# Side-chain substitutions in a minibinder against Penicillium cofilin

A methionine projects from a helix of Penicillium cofilin, an actin-binding protein, and forms a nonpolar strip with a nearby isoleucine and alanine. A 67-residue helical minibinder was modelled against this site.

Target sequence: MSNPSGISIADECMSAFNQLRSGPEATRPKFIIYKISDNNKSVMVEETSTVKDYEFFRRKLSAAVDKDGNPAPRYAIYDMEYDLGSEGKRTKAVFVHWGPCHASIKLSMLYASSVQQFKRAFGLNVSFFADSLEELEWAVVLKEVSGGQT

Starting binder sequence: SDEEIIQAIYEFLERPDKTIEELEKMIEVLKELIIKADKAGNEDLANVYKEMLRFAKRELKKVKAAQ

Predicted complex (target, then binder):
Amino acid sequence: MSNPSGISIADECMSAFNQLRSGPEATRPKFIIYKISDNNKSVMVEETSTVKDYEFFRRKLSAAVDKDGNPAPRYAIYDMEYDLGSEGKRTKAVFVHWGPCHASIKLSMLYASSVQQFKRAFGLNVSFFADSLEELEWAVVLKEVSGGQT
Amino acid sequence: SDEEIIQAIYEFLERPDKTIEELEKMIEVLKELIIKADKAGNEDLANVYKEMLRFAKRELKKVKAAQ
Repeated sequence: MSNPSGISIADECMSAFNQLRSGPEATRPKFIIYKISDNNKSVMVEETSTVKDYEFFRRKLSAAVDKDGNPAPRYAIYDMEYDLGSEGKRTKAVFVHWGPCHASIKLSMLYASSVQQFKRAFGLNVSFFADSLEELEWAVVLKEVSGGQT
Repeated sequence: SDEEIIQAIYEFLERPDKTIEELEKMIEVLKELIIKADKAGNEDLANVYKEMLRFAKRELKKVKAAQ
């Protein structure tokens, strides 16, 4: 059973996030995928990518598996660019808690119990839970991110 | 305690051969626990119960389909 106060966050997790926020544009990650280690004790970086293609991110995140090859949860951050109409374009680091419905109950509970600790450590206020590809569609995510601004 | 409740529900969800009646009762228990956690502002706890609820609903669907 997970412990809400017991999971550690590896230093690389914050380093990757800082690069996403303020790194050189040519090498700045567009997204980061995080996983909890196989021993269930720490959050670590699984992948970073500079690919500016939301569908590529969506496919990568939704393809996540555990050590047995079953669907598995993840956390992720995508640097989302969106348009507020006449006010121009904005960008926002959007936190995604991916919790696919066929993931093991053990892993699903572990990620659910740890997500607020992770968000607090990174100061992430915009967050989004998804359990299906439909909930990860650009329009759905955009509505969630922009709805809180207007 | 919240930890004892979580452990008991987890052990129930891991049991093989749950009946439709048992699953329906557990689903209602989980709905109430979510409401209580939300009222207490305990988002971590509410998130755990929500995951358990989703698991129970999927299992109920499987058991009904097997009849």

All structures were predicted, and every outcome came from comparing computed interfaces rather than from measurement. Each trial applied substitutions to the best binder so far, termed the working design.

## Trial 1. E14H/V48R

Under E14H/V48R, the interface was predicted to become much weaker. Binder V48, in helix 3, had rested on target M109 and S113, while E14, in helix 1, only grazed target I105. The variant could not be placed reliably, perhaps because a long, charged arginine fitted poorly against the methionine.

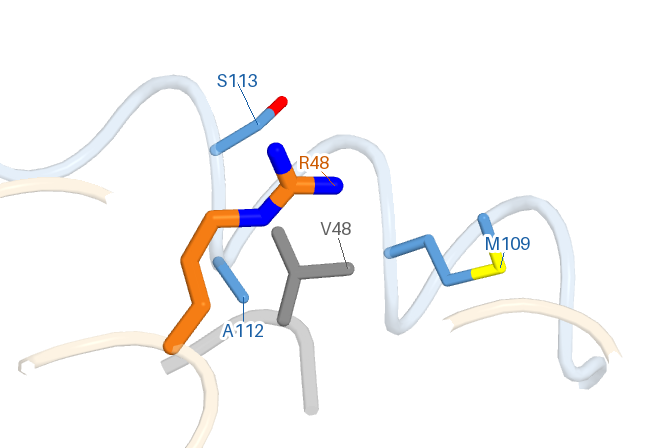
V48R beside target M109, A112 and S113, with the old side chain gray, the new one orange and target residues blue. In every panel, a dashed line is a polar contact in that particular model; the text follows the consensus of the predictions, so the two can differ.

## Trial 2. Q7L/L13I/R58V

For Q7L/L13I/R58V, the prediction was greatly weakened binding. Binder R58 had lain against target C101 and hydrogen-bonded to its backbone, L13 had touched target I105, and Q7 had no regular partner. No dependable complex emerged. Valine lacks arginine's reach and side-chain donors, a plausible but unisolated cause.

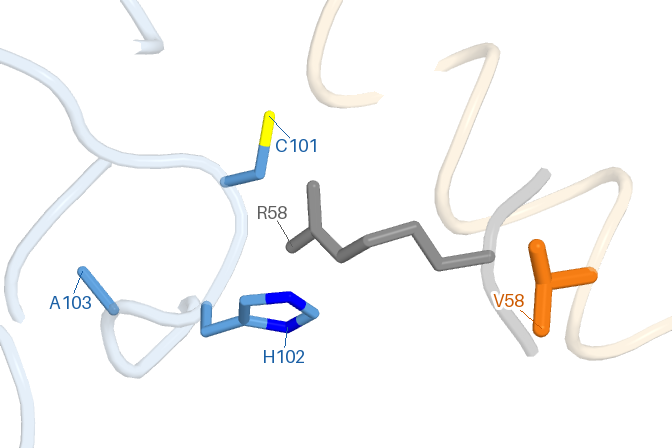
R58V near target C101, H102 and A103.

## Trial 3. Y10V/E51I

Relative to the working design, Y10V/E51I seemed to leave predicted complex formation unaffected, and it was not kept. Binder position 10 retained target I105 and traded M109 for K106. Binder position 51 retained target A112 and F129 and traded S108 for M109. Elsewhere, binder E14 gained target I105 and binder N47 lost target A112, so gains and losses may have cancelled.

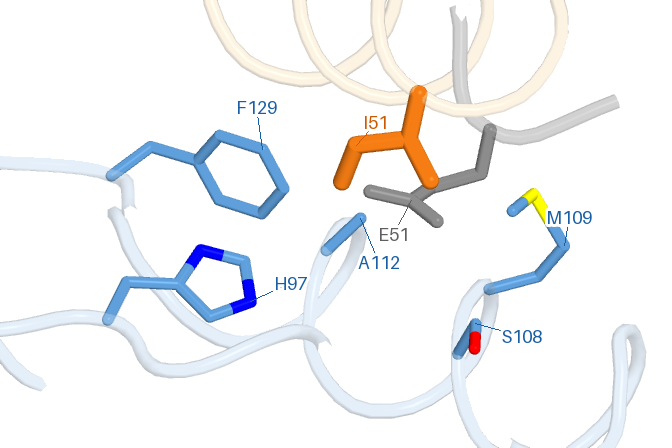
E51I among target S108, M109, A112 and F129.

## Trial 4. D44R/M52W

D44R/M52W registered as a large predicted regression from the working design. Binder D44 had contacted target Q116, and binder M52 had met target M109. The variant had no credible placement, and either enlarged side chain could have crowded the target helix.

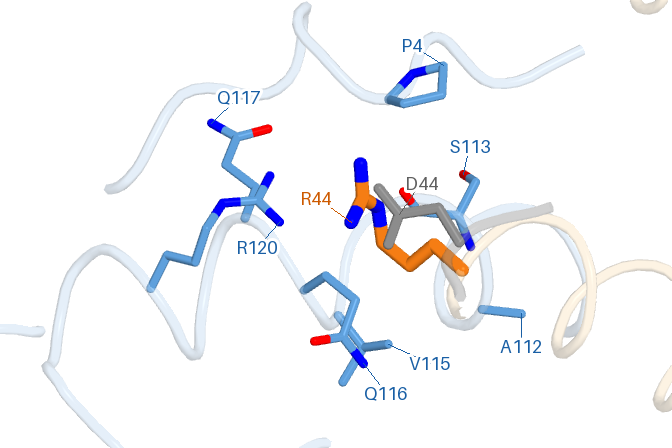
D44R near target S113, Q116 and R120, with the variant laid onto the earlier design's pose.

## Trial 5. E14K/R54Q/F55Y

With E14K/R54Q/F55Y, the modelled interface became far weaker. Binder R54 had formed a salt bridge with target D131, a hydrogen bond to the G99 backbone and a contact with F129. Binder F55 and, marginally, E14 had touched target I105. Losing the arginine's charge may have mattered, but the variant's position was too uncertain to tell.

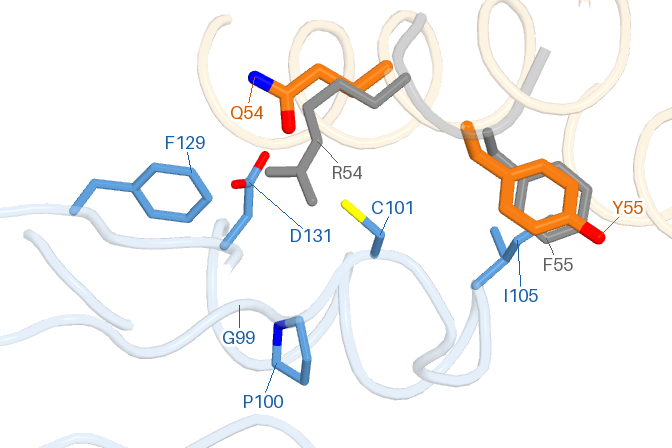
F55Y and R54Q near target G99, I105, F129 and D131.

## Trial 6. E11D/D44S

For E11D/D44S, the computed verdict was greatly improved binding, and this variant became the working design. Whereas binder D44 had leaned on target Q116, S44 sat against target S113 and hydrogen-bonded to its backbone. A small hydroxyl side chain may suit this close approach. Binder position 11 made no lasting contact in either form, making serine the likelier, though unproven, contributor.

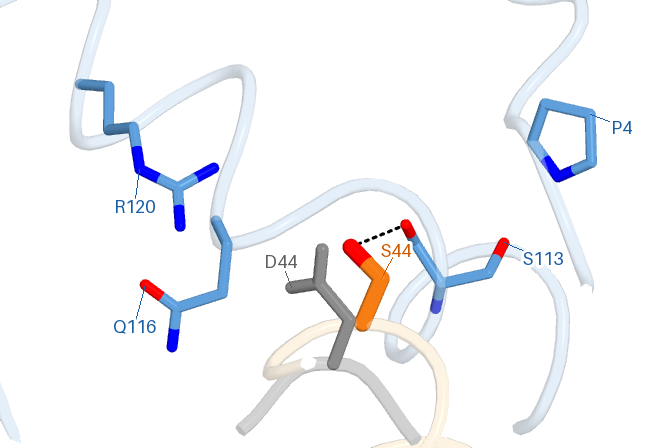
D44S beside target S113, Q116 and R120.

## Trial 7. I9V/F55I

Compared with the working design, I9V/F55I appeared to favor complex formation in the model, and both substitutions were carried forward. Binder F55 had covered target S104, I105 and S108, whereas I55 met only I105. Binder E14 also settled against that isoleucine, while position 9 stayed out of contact. The narrower footprint at position 55 did not readily explain the gain.

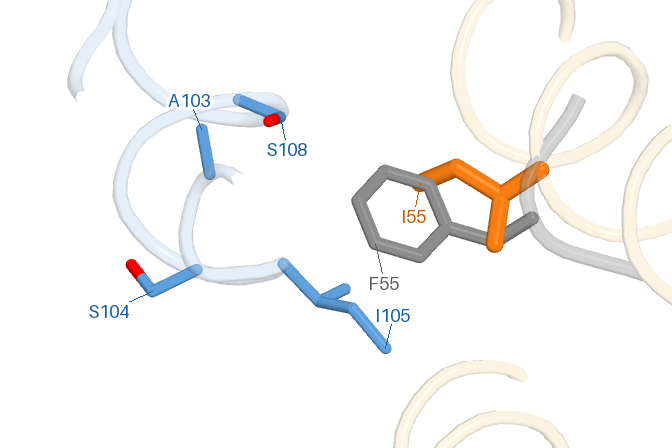
F55I beside target S104, I105 and S108.

## Trial 8. E21P/E51L/A56T

E21P/E51L/A56T amounted to essentially no predicted change and was set aside. Binder L51 added target M109 to the glutamate's contacts with S108 and A112. Binder R54 gained a salt bridge to target E135, but binder E14 lost target I105. Binder positions 21 and 56 did not engage the target, although they could have offset a benefit indirectly.

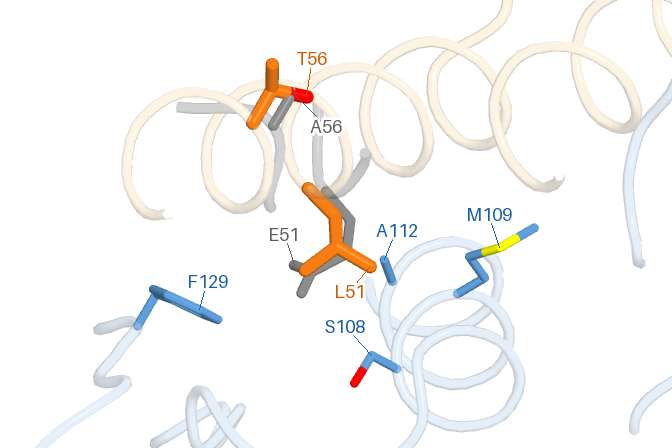
E51L and A56T, shown with target S108, M109, A112 and F129.

## Trial 9. Y10E/R54L

Under Y10E/R54L, the interface was expected to weaken sharply. Binder Y10 had lain across target I105 and K106, and binder R54 against target F129. No trustworthy arrangement was found for the variant. A carboxylate beside the nonpolar strip, or the removal of a positive charge near target D131, could have been responsible.

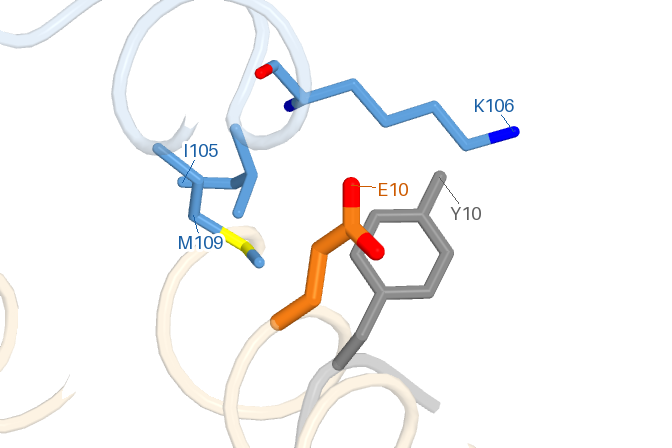
Y10E near target I105, K106 and M109.

## Trial 10. E14W/E51L/R58Q

The prediction for E14W/E51L/R58Q was much poorer binding than the working design's. Binder R58 had touched target C101 and paired with D131, and binder E14 had contacted target I105. The new contacts could not be assigned. Because E51L had been tolerated in trial 8, suspicion fell on the bulky tryptophan or the uncharged glutamine.

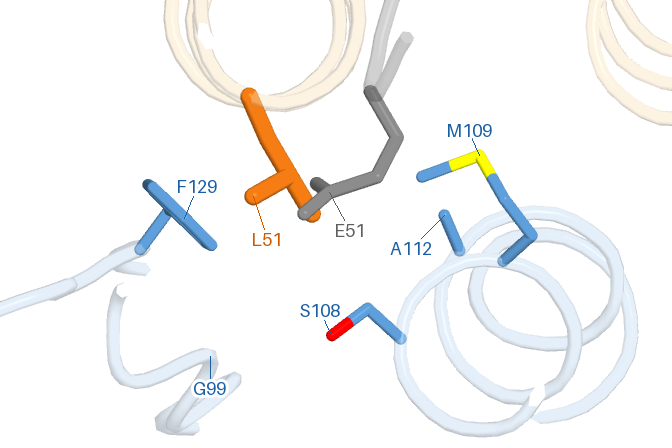
E51L among target S108, M109, A112 and F129.

## Trial 11. I6V/E51L/M52L

Relative to the working design, I6V/E51L/M52L seemed to promote predicted complex formation, and all three were retained. Binder L51 reached target M109 as well as S108 and A112. Binder L52 preserved its predecessor's contact with that methionine, which position 6 still only brushed. Binder V48 gained target A112, binder R54 formed a salt bridge to target E135, and binder E14 lost target I105.

Two neighboring leucines plausibly enclosed the methionine well. However, E51L had brought no net gain in trial 8, so no single substitution could be credited.

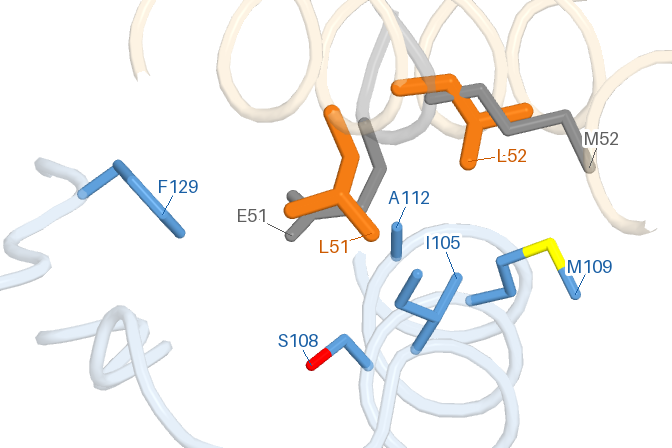
E51L and M52L near target I105, S108, M109 and A112.

## Trial 12. E43P/L51E

E43P/L51E represented a large computed step back from the working design. The binder adopted a different pose. Its P43 lacked the glutamate's contact with target Q116 and salt bridge to R120, and its E51 kept only target A112, losing S108 and M109. Earlier designs had accommodated glutamate at position 51, suggesting that the proline or the combination mattered.

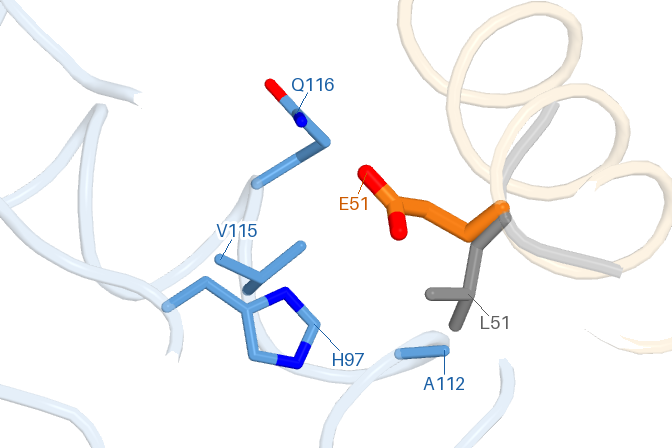
L51E near target H97, A112, V115 and Q116, with the old binder laid onto the new pose.

## Trial 13. D17E/E21P

Under D17E/E21P, the modelled interface became neither stronger nor weaker, and the working design stood. Binder positions 17, in a loop, and 21, in helix 2, had no persistent target contact before or after, consistent with the neutral result.

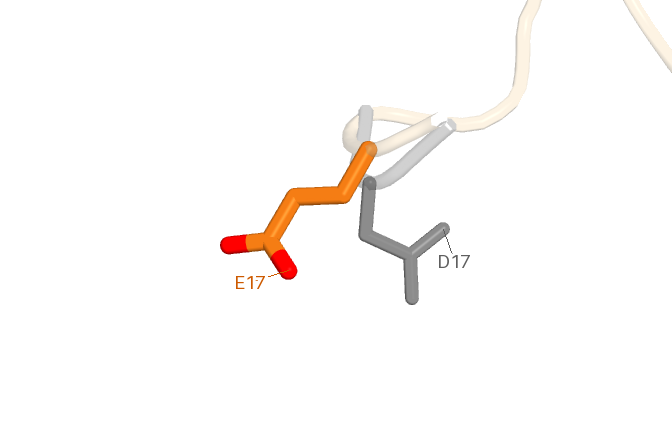
D17E, with no target residue close enough to be drawn.

## Trial 14. L13I/R58K

For L13I/R58K, predicted binding was about unchanged, and the pair was not adopted. Binder K58 kept the salt bridge to target D131 but gave up C101, and binder V48 lost target A112. Binder position 13 still only skimmed target I105. Together with the valine and glutamine variants, this suggested that positive charge mattered more at position 58 than arginine's shape.

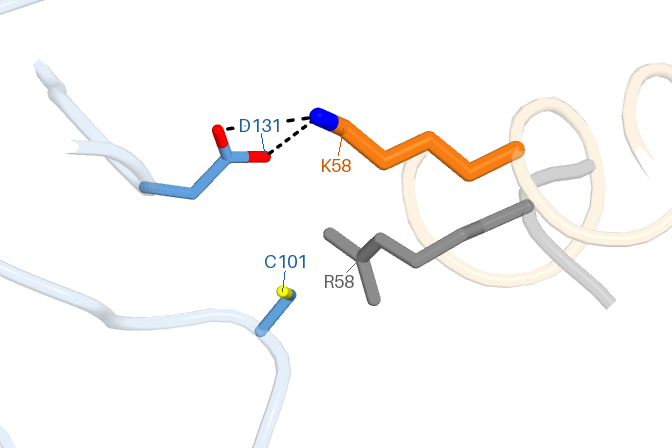
R58K beside target C101 and D131.

## Trial 15. V6I/Y10F/V48A

Against the working design, V6I/Y10F/V48A appeared to strongly disfavor complex formation in the model. Binder Y10 had spanned target I105, K106 and M109, and binder V48 had covered target M109, A112 and S113. The variant found no convincing placement. Since V6I restored a previously tolerated residue, the missing tyrosine hydroxyl or alanine's smaller surface seemed likelier causes.

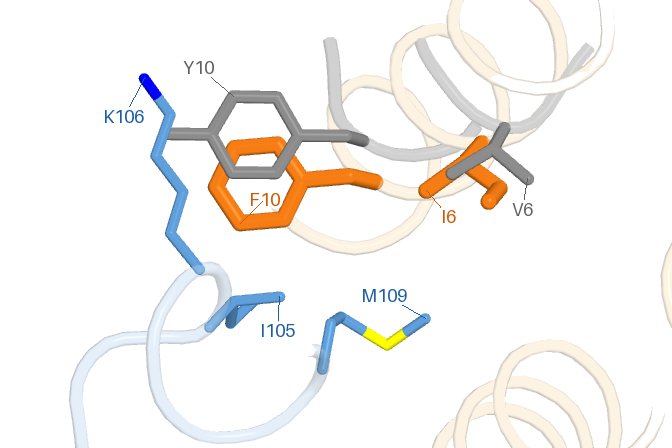
Y10F and V6I near target I105, K106 and M109.

## Trial 16. S44Q/R54F

S44Q/R54F came out as a large predicted regression. Binder Q44 lost serine's hold on target S113, while binder F54 touched target A112 and F129 but could not pair with D131 or E135. The binder shifted, separating its E43 from target Q116 and R120 and its V48 from target M109. New hydrogen bonds from binder R58 to the target C101 and A103 backbones, and a contact between binder E14 and target I105, apparently did not compensate.

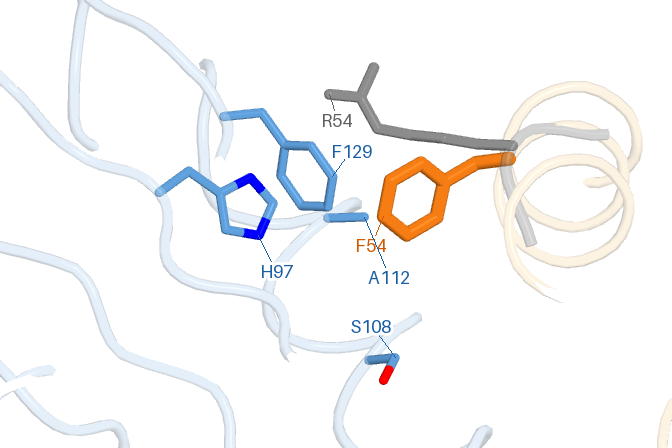
R54F near target S108, A112 and F129, with the old binder laid onto the new pose.

## Final design and target preferences

The best design came from trial 11. It carried I6V/I9V/E11D/D44S/E51L/M52L/F55I and had a confidently modelled interface, predicted to be far better than the starting one.

Final binder sequence: SDEEIVQAVYDFLERPDKTIEELEKMIEVLKELIIKADKAGNESLANVYKLLLRIAKRELKKVKAAQ

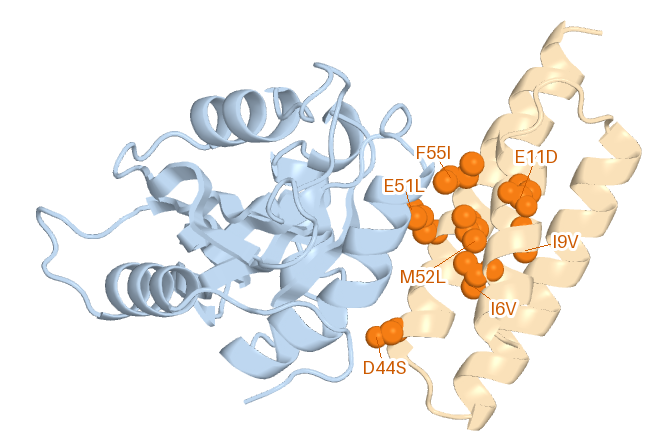
The final complex, with the target pale blue, the binder pale orange and side chains that differ from the start as orange spheres.

The predictions favored a binder whose helix 3 laid medium-sized aliphatic side chains along the nonpolar strip: V48, L51 and L52 around target M109, and I55 on target I105. Binder Y10 covered both target residues from helix 1, and binder N47 met target A112.

Polar contacts flanked this center. At one end, the models preferred a small serine at binder position 44 against target S113, with binder E43 paired to target R120. At the other, they favored positive charges, with binder R54 facing target D131 and E135, and arginine or lysine at binder position 58 facing target D131.

The predictions argued against long side chains at binder position 44, arginine or alanine at 48, tryptophan at 52, proline at 43, glutamate or phenylalanine at 10, and neutral residues at 54 or 58. Every variant that replaced binder E14 also fared poorly. Each caution remained an inference, because no substitution was tested alone.